Student: The target is a protein containing the C-terminal domain of sporulation initiation factor Spo0A: MRQMVEKELLLLGAPTGRLGYAQMACAIELILSESQILSTTRVLYPKVAKICGTKPARIERNVREEIRAIWDYGNQARLDTMFYNRDKYPPGNKEFLYTVAKHLEQALSV
The starting binder is an antibody Fv: VH: QITLKESGPTLVKPTQTLTLTCTFSGFSLKFQIIHVSWIRQPPGKALEWLALIYASDNEENNPSLKSRLTVTKDTSKNQVVLTMTNMDPVDTATYYCARASFLGFFLLWGQGTLVTVSS VL: DIQMTQSPSSLSTSVGDRVTITCRASQGIDNLLAWYQQKPGKAPKLLIYEASTLQSGVASRFSGSGSGTDFTFTISSLQPEDVATYFCQQSWDYPTTFGQGTKLEIK

Computed backbone of the complex, before any changes:
């Protein structure tokens, strides 16, 4: 599962040298495997933080920075397949993470 | 292409335990993220959700039936098994297994199997 | 538990007509609502999820709208193959629950 998520992040152009890369991959893996994760602040980030040995606020910040790097310098054509009418600024963390998760889950449906 | 198929007895006597098996084809439960739910439909009535087992092996059960339901996963056989104890004629229904979205929607359904509970 | 109430319970209309079915949740469910089609003797088929998102491979004459407690499913131009029972389903809270269904027939 982690390999599938990481493959998608690489295809999007995610920088791998940042803490946010692994933290984001962990977050998406949790979303895909545990559907009861409805709140990024109350549920998702604490779980990622426990796995990664850090604080939930650090997860939020590092993921936001990773998303910004993907949005600004990543694979624009692939982003266009997932986000309709993309803005200059990235979506919020929840929207980005759940959009990638939905994309990965739908690929398994076909 | 993923497909699901339910199997098990079509006739069960009151008080007996029902065991139904959902078999996946076209991929592996071991290597892919699949959530599996059981849903039933009494003849002419609404669908009723029974249980869900996540890819993580966590479970959610319908509270009204929780003491009677067990869901297990056997990744070596590519199967999910529903066990329902103390069957009663009101449990007569078509039983479906379905692949659930992480959002809780049912993306893909088996064909269903009618289970009749009578003496 | 969240109750899902559909209206009407049955509907008979003509090929080419616009069909509208409504679903009401007993509490707010944001957009966590799906619509299914079930033909006799067959399993349900997912048509719409997240209130308005069309599932892949589903004909564009099907649509959904709404949020909160009131939701609408529409067939823009009824086709003969659309004869079925239609159900809504909420995924906001466990147990996930379904509407009682709307049986759609052609006059």
């Amino acid at each position: 599962m982690r390999q599938m998520v990481e493959k998608e992040l690489l295809l999007l152009g995610a920088p791998t040298g940042r803490l946010g890369y692994a933290q984001m991959a962990c977050a998406i893996e949790l979303i895909l495997s545990e559907s009861q994760i409805l709140s990024t602040t109350r549920v998702l980030y604490p779980k990622v933080a426990k796995i990664c040995g850090t604080k939930p606020a650090r997860i939020e910040r590092n993921v936001r920075e990773e998303i910004r790097a993907i949005w600004d310098y990543g694979n624009q054509a692939r982003l266009d397949t997932m986000f309709y009418n993309r803005d200059k600024y990235p979506p919020g963390n929840k929207e980005f993470l759940y959009t990638v998760a939905k994309h990965l889950e739908q690929a398994l449906s076909v | 292409q993923i497909t699901l198929k339910e199997s098990g007895p079509t006739l069960v006597k009151p008080t007996q335990t029902l065991t139904l098996t959902c078999t996946f084809s076209g991929f592996s439960l071991k290597f892919q993220i699949i959530h599996v739910s059981w849903i039933r439909q009494p003849p002419g009535k609404a669908l009723e959700w029974l249980a869900l087992i996540y890819a993580s092996d966590n479970e959610e059960n319908n509270p009204s039936l929780k003491s009677r339901l067990t869901v297990t996963k056997d990744t070596s056989k590519n199967q999910v098994v529903l066990t329902m104890t103390n069957m009663d004629p009101v449990d007569t229904a078509t039983y479906y297994c379905a692949r659930a979205s992480f959002l809780g929607f049912f993306l893909l359904w088996g064909q269903g199997t009618l289970v009749t509970v009578s003496s | 538990d969240i109750q899902m109430t559909q209206s009407p319970s049955s509907l008979s209309t003509s090929v080419g007509d616009r069909v509208t079915i409504t679903c009401r949740a007993s509490q707010g469910i944001d957009n966590l609502l799906a619509w299914y089609q079930q033909k006799p003797g067959k399993a349900p088929k997912l048509l719409i999820y997240e209130a308005s998102t069309l599932q892949s491979g589903v004909a564009s004459r099907f649509s959904g709208s709404g949020s909160g407690t009131d939701f609408t499913f529409t067939i823009s131009s009824l086709q003969p193959e659309d004869v079925a029972t239609y159900f809504c389903q909420q995924s906001w809270d466990y147990p996930t629950t379904f509407g009682q269904g709307t049986k759609l027939e052609i006059k």
Where do they meet?

Tutor: The site includes target Met1 and Met4, the helix end and loop from Ile31 to Leu38, and a helical face from Tyr98 to Ser109. No binder here has been made or tested, so all structures and binding effects are predictions. Heavy- and light-chain residues carry H: and L:, numbered sequentially along each chain, while target residues have no prefix. Each variant is built on the best design so far, the incumbent, and compared with it.

Student: In CDR-H3, H:Phe102 lies against Ile31, Leu32, Ser35, Tyr98, Ala101, Lys102 and Glu105, and its backbone hydrogen-bonds to Glu105. Does H:F102S weaken or strengthen the association?

Tutor: It weakens it greatly in the prediction, leaving no reliable pose. Serine probably cannot fill the largely hydrophobic space that the ring occupies between the helices.

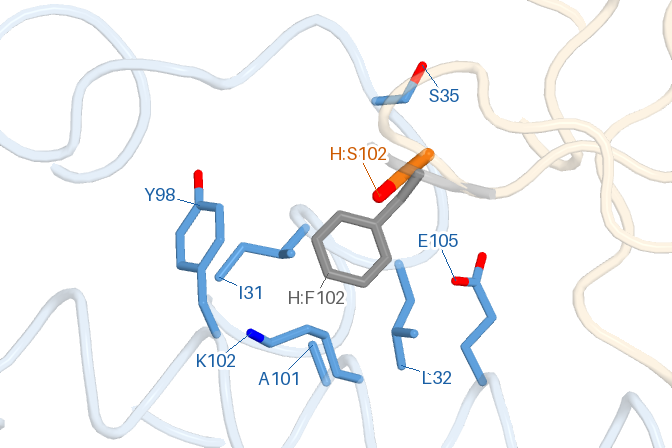
H:F102S is overlaid on the earlier pose, with the old side chain gray, the new one orange, and target residues including Ile31, Leu32 and Tyr98 blue. These views use one predicted model apiece and draw its polar contacts as dashes; the text counts only contacts that most of the models share.

Student: H:Ser56, in CDR-H2, only grazes Ser33 and Glu34. Can you tell me whether H:S56Y improves or worsens binding?

Tutor: It worsens predicted binding sharply. The binder has no dependable placement, perhaps because tyrosine is too bulky so close to the helix end.

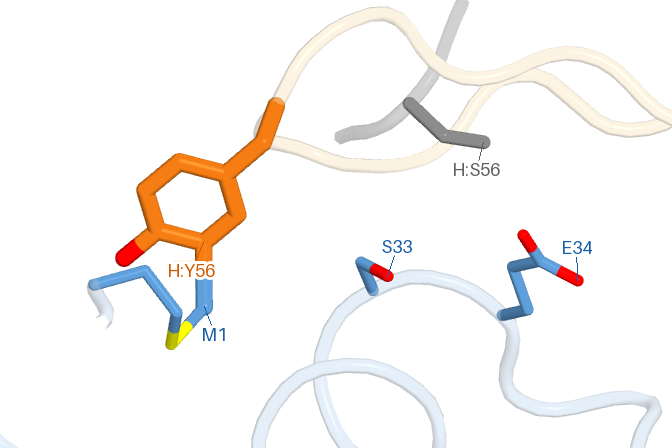
H:S56Y is shown with target Met1, Ser33 and Glu34.

Student: H:His35, in CDR-H1, hydrogen-bonds to the Leu32 backbone and rests on Ser33, while H:Ser101, in CDR-H3, bonds to Glu105. Does H:H35Q+H:S101K represent an improvement?

Tutor: No, a large predicted regression, with no convincing complex. Either hydrogen bond could be disrupted, and the effects of the two changes cannot be separated.

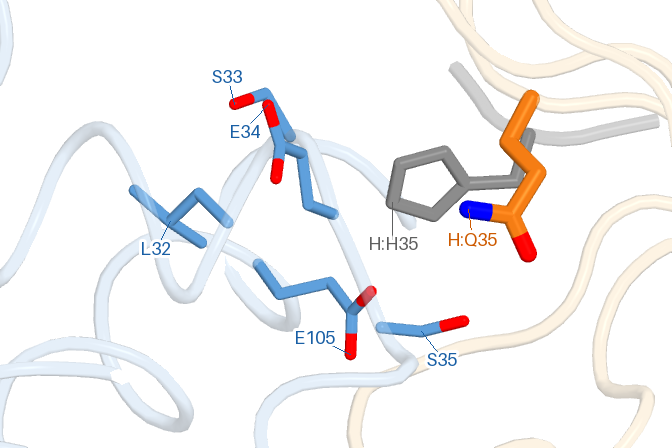
H:H35Q is overlaid on the earlier pose near target Leu32, Ser33 and Glu34.

Student: H:S56K+H:F102K puts lysines in place of the serine beside Ser33 and the ring between the helices. Is this a stronger binder than the incumbent, or a weaker one?

Tutor: A far weaker one, as modelled, and its position is uncertain. Burying a charge near Ile31 and Leu32 is plausibly costly, though H:Lys56 may also contribute.

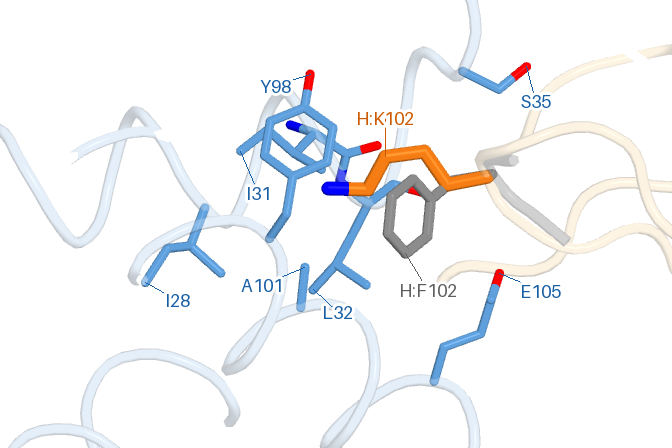
H:F102K is overlaid on the earlier pose among target Ile28, Ile31, Leu32 and Tyr98.

Student: Which direction does binding move with H:S56F, at that same light contact with Ser33 and Glu34?

Tutor: Steeply downward in the prediction, again without a trustworthy pose. Rings with and without a hydroxyl fare badly here, which suggests that size is the trouble.

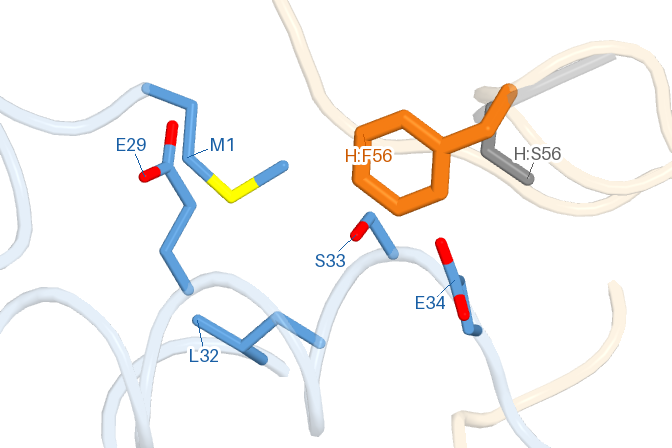
H:S56F is overlaid on the earlier pose near target Leu32, Ser33 and Glu34.

Student: H:Tyr54, in CDR-H2, leans on Ser35 and hydrogen-bonds to it. Does H:Y54D weaken or strengthen the association?

Tutor: It strengthens the predicted association greatly, and this variant replaces the starting design as incumbent. H:Asp54 bonds to the Ser35 backbone. H:Ala55 and H:Ser56 gain backbone-to-backbone hydrogen bonds with Ser33, and H:Ser56 also bonds to its side chain, although H:Arg99 and H:Ser101 lose their bonds to Glu105. A short, strong hydrogen-bond acceptor seems to let CDR-H2 settle against the helix end.

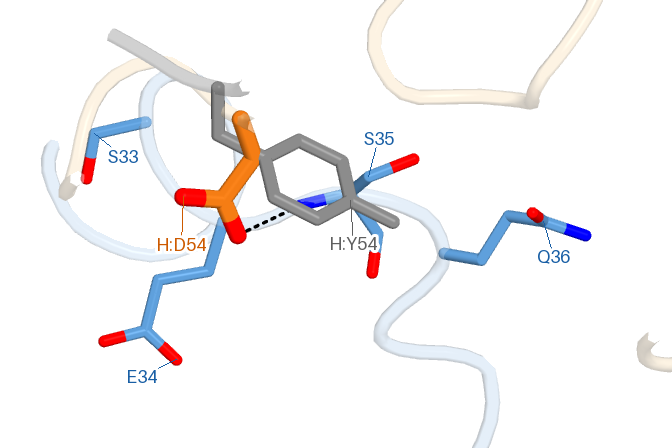
H:Y54D is shown with target Ser33, Glu34, Ser35 and Gln36.

Student: H:Phe102 still sits between the helices and now has a backbone bond with Gln36 too. Is H:F102Y an improvement?

Tutor: No, computed binding falls a long way, and no clear pose emerges. Only a hydroxyl is added, so the pocket probably lacks room or a polar partner for it.

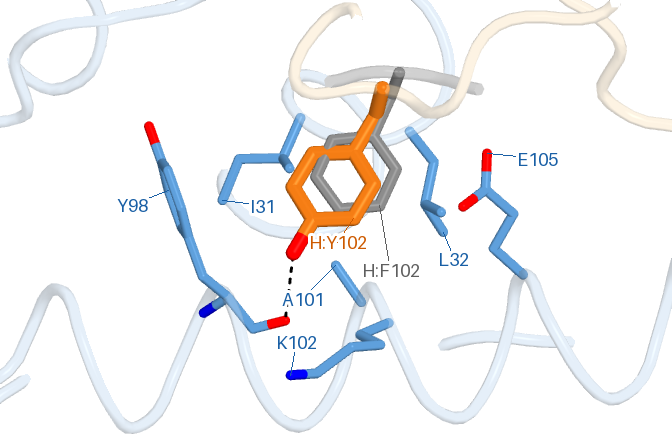
H:F102Y is shown among target Ile31, Leu32, Tyr98 and Ala101.

Student: L:Asp93, in CDR-L3, just brushes Gln36. Which better describes L:D93E, a stronger binder than the incumbent or a weaker one?

Tutor: Neither; it is predicted to bind about equally and is not kept. The glutamate finds no lasting contact, so the extra length apparently offers nothing.

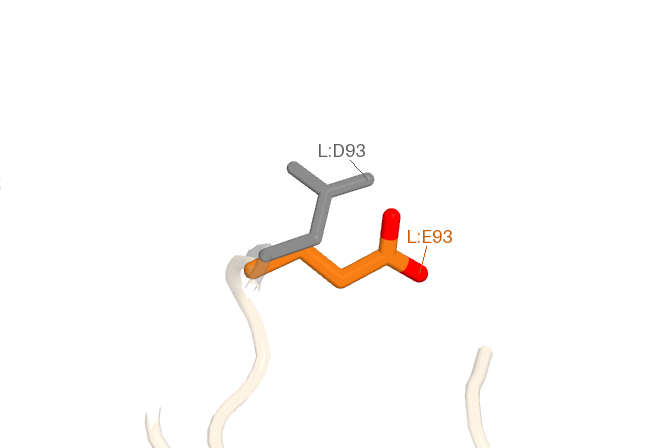
L:D93E is shown with no target residue near enough to draw.

Student: H:Leu52, in CDR-H2, scarcely reaches Ser35, and H:Ser101 now only skims Ser35 and Glu105. Which way does binding move with H:L52Y+H:S101R?

Tutor: Far downward, as computed, with no settled arrangement. Both side chains grow and may crowd the area around Ser35, but neither can be blamed alone.

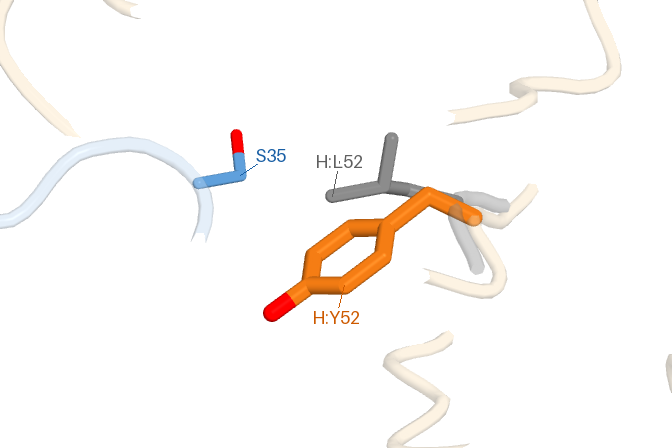
H:L52Y is overlaid on the earlier pose beside target Ser35.

Student: H:H35M+H:L52T changes that leucine along with the histidine, which bonds to the Leu32 backbone and contacts Ser33 and Glu34. Does it weaken or strengthen the association?

Tutor: It weakens it severely in the prediction, and the new contacts cannot be read reliably. Methionine cannot reproduce the histidine's hydrogen bond, a plausible cause, though the threonine may matter too.

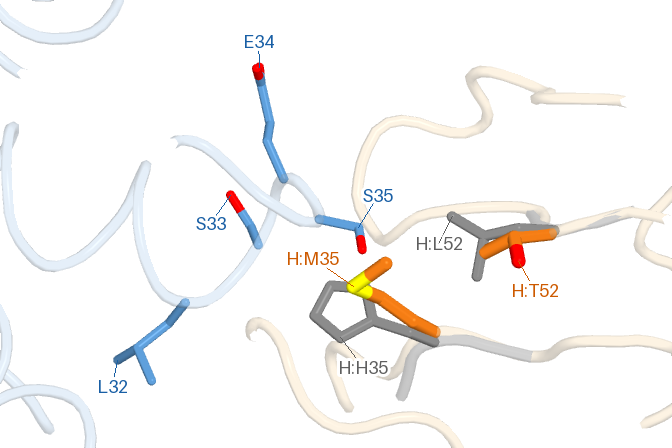
H:H35M+H:L52T is overlaid on the earlier pose with target Leu32, Ser33, Glu34 and Ser35.

Student: H:Gln32, in CDR-H1, has only a marginal contact with Leu108 in the incumbent. Does H:Q32G improve or worsen binding?

Tutor: It improves predicted binding and is carried forward. The glycine itself merely grazes Met1, Leu32 and Ser33, but H:Phe27 now lies on Leu108, and H:Phe31 on Met1 and Met4, while H:Ile33 leaves Met1. Glycine's flexibility may let the loop bring its rings onto this hydrophobic patch.

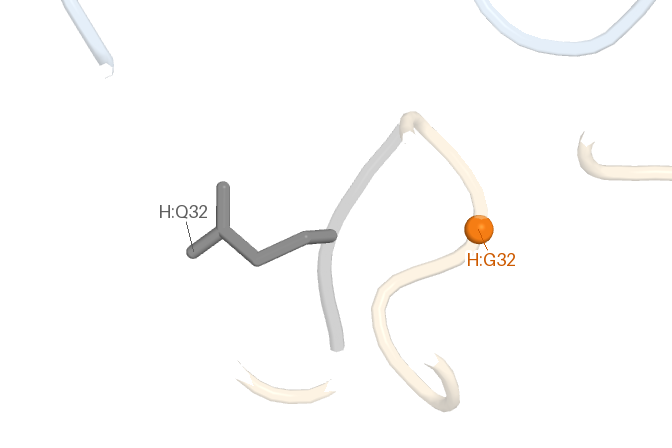
H:Q32G is shown with the old binder overlaid on the new pose and no target residue near enough to draw.

Student: Nearby H:Ile34 has no steady contact with the target. Does H:I34Q represent an improvement?

Tutor: No, a large predicted regression. Glutamine makes no lasting contact either, yet H:Phe31 loses Met4, H:Leu107 loses Glu105, and H:Arg99 loses a bond to the Glu105 backbone that the incumbent has regained. The isoleucine probably supports the loops from within, a role that suits a polar side chain poorly.

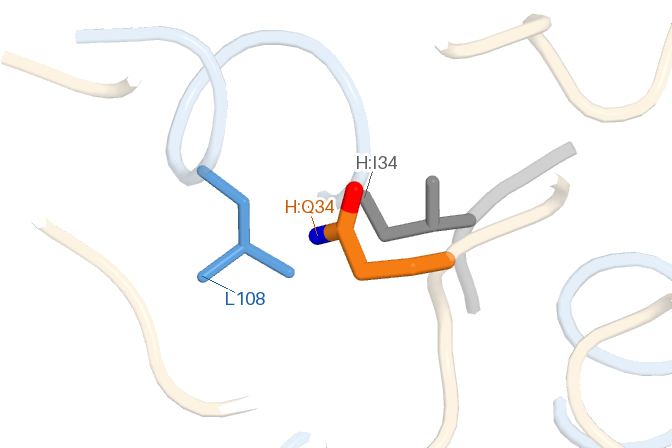
H:I34Q is shown with target Leu108.

Student: H:Glu60, in CDR-H2, has no consistent target contact, while L:Tyr94, in CDR-L3, bonds to Ser35 and rests on Ile37. Is H:E60Y+L:Y94W a stronger binder than the incumbent, or a weaker one?

Tutor: A stronger one by prediction, and it becomes the incumbent. H:Tyr60 lies against Ser35, L:Trp94 covers Ser35 and Ile37, and L:Ser91 gains contact with Ile37. Broader packing around this target loop may outweigh the lost hydrogen bond, but the credit belongs to the pair.

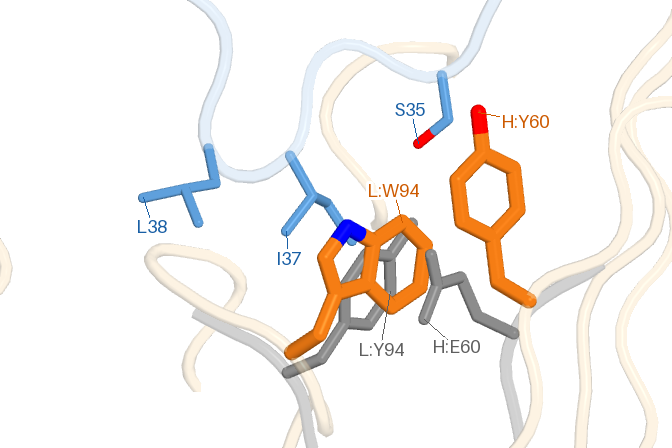
H:E60Y+L:Y94W is shown with target Ser35, Ile37 and Leu38.

Student: The framework residue L:Tyr49 lightly touches Gln106. Which direction does binding move with L:Y49F?

Tutor: Nowhere; predicted binding stays about flat, and the tyrosine is retained. Phenylalanine touches Gln106 just as lightly, so the hydroxyl seems to contribute little.

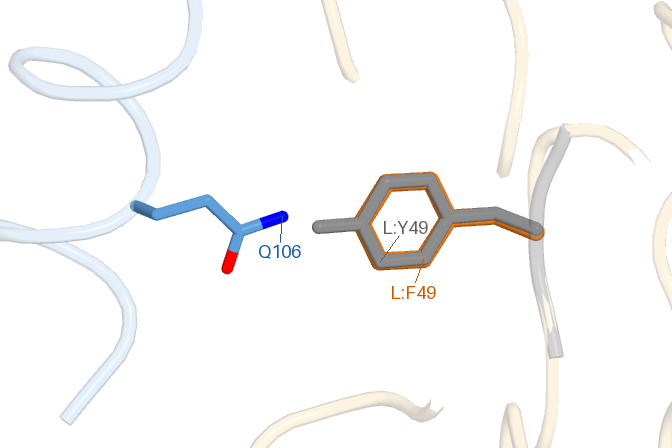
L:Y49F is shown with target Gln106.

Student: H:Asp54 sits against Glu34 and bonds to the Ser35 backbone. Does H:D54N weaken or strengthen the association?

Tutor: It weakens the modelled association greatly. Asparagine only skims Ser33, Glu34 and Ser35. H:Ala55 loses its backbone bond with Ser33, and H:Phe31 leaves Met1 and Met4, though H:Ser101 regains its bond to Glu105. Since asparagine is about the size of aspartate, being smaller than tyrosine is not enough. The carboxylate is probably the better partner for the target backbone.

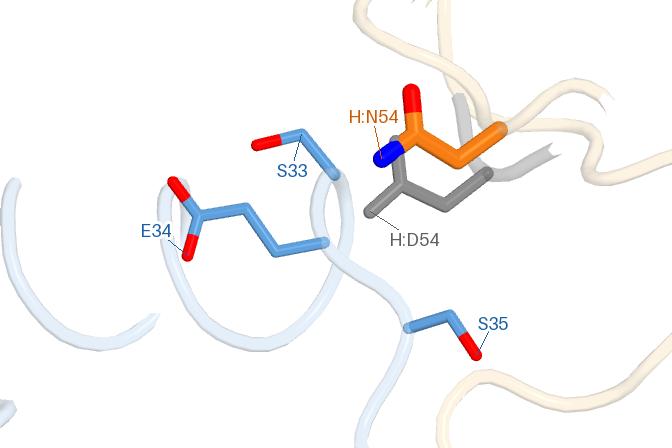
H:D54N is shown with target Ser33, Glu34 and Ser35.

Student: H:Phe102 contacts Ile31, Leu32, Gln36, Tyr98, Ala101, Lys102 and Glu105 in the incumbent. Can you tell me whether H:F102N improves or worsens binding?

Tutor: It worsens predicted binding drastically, leaving no credible pose. Like serine, lysine and tyrosine, asparagine brings a different shape and a polar group to a pocket that appears to prefer a plain nonpolar ring.

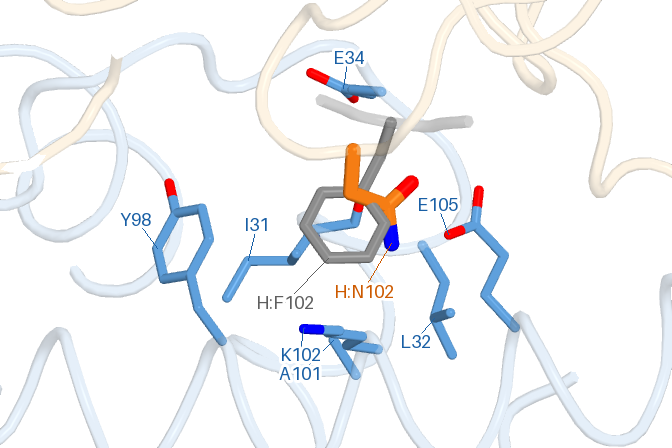
H:F102N is shown among target Ile31, Leu32, Tyr98 and Glu105.

Student: Which design is best overall?

Tutor: The one carrying H:Q32G+H:Y54D+H:E60Y+L:Y94W. It is predicted to bind far better than the start, and its interface is modelled with confidence. Its sequence is: VH: QITLKESGPTLVKPTQTLTLTCTFSGFSLKFGIIHVSWIRQPPGKALEWLALIDASDNEYNNPSLKSRLTVTKDTSKNQVVLTMTNMDPVDTATYYCARASFLGFFLLWGQGTLVTVSS VL: DIQMTQSPSSLSTSVGDRVTITCRASQGIDNLLAWYQQKPGKAPKLLIYEASTLQSGVASRFSGSGSGTDFTFTISSLQPEDVATYFCQQSWDWPTTFGQGTKLEIK

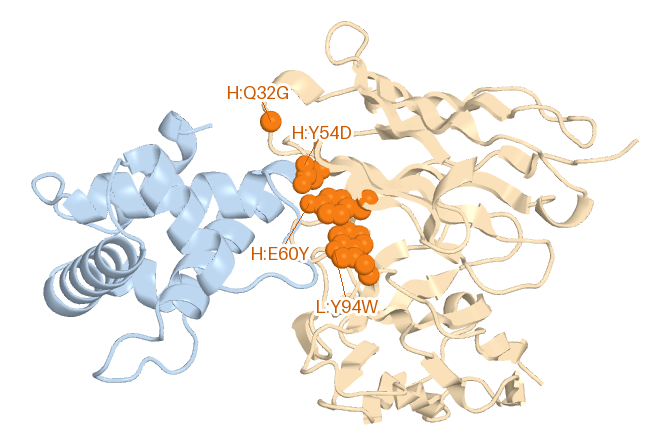
The whole final complex is shown with the target pale blue, the binder pale orange, and side chains that differ from the start as orange spheres.

Student: What does this target want from a binder?

Tutor: The predictions favor H:Phe102 at the center, between Ile31 and Leu32 on one side and Tyr98 and Ala101 on the other. Along the backbone from Leu32 to Ser35, they favor close hydrogen bonding from H:Asp54, H:Ala55, a small H:Ser56 and probably H:His35, which is only ever changed in pairs.

Around that core, they favor a flexible H:Gly32, with H:Phe27 and H:Phe31 covering Leu108, Met1 and Met4, and a hydrophobic H:Ile34 behind them. The aromatic pair H:Tyr60 and L:Trp94 suits the loop at Ser35 and Ile37. On the helical face, the modelled complex keeps a salt bridge from L:Glu50 to Lys102 and hydrogen bonds from H:Arg99 to Glu105 and Ser109, though no variant changes either binder residue.

The predictions argue against polar or charged replacements for H:Phe102, even tyrosine, and against rings in place of H:Ser56, asparagine or tyrosine in place of H:Asp54, and glutamine in place of H:Ile34. Long basic replacements for H:Ser101 and changes to H:Leu52 also look risky, but that evidence comes only from paired changes.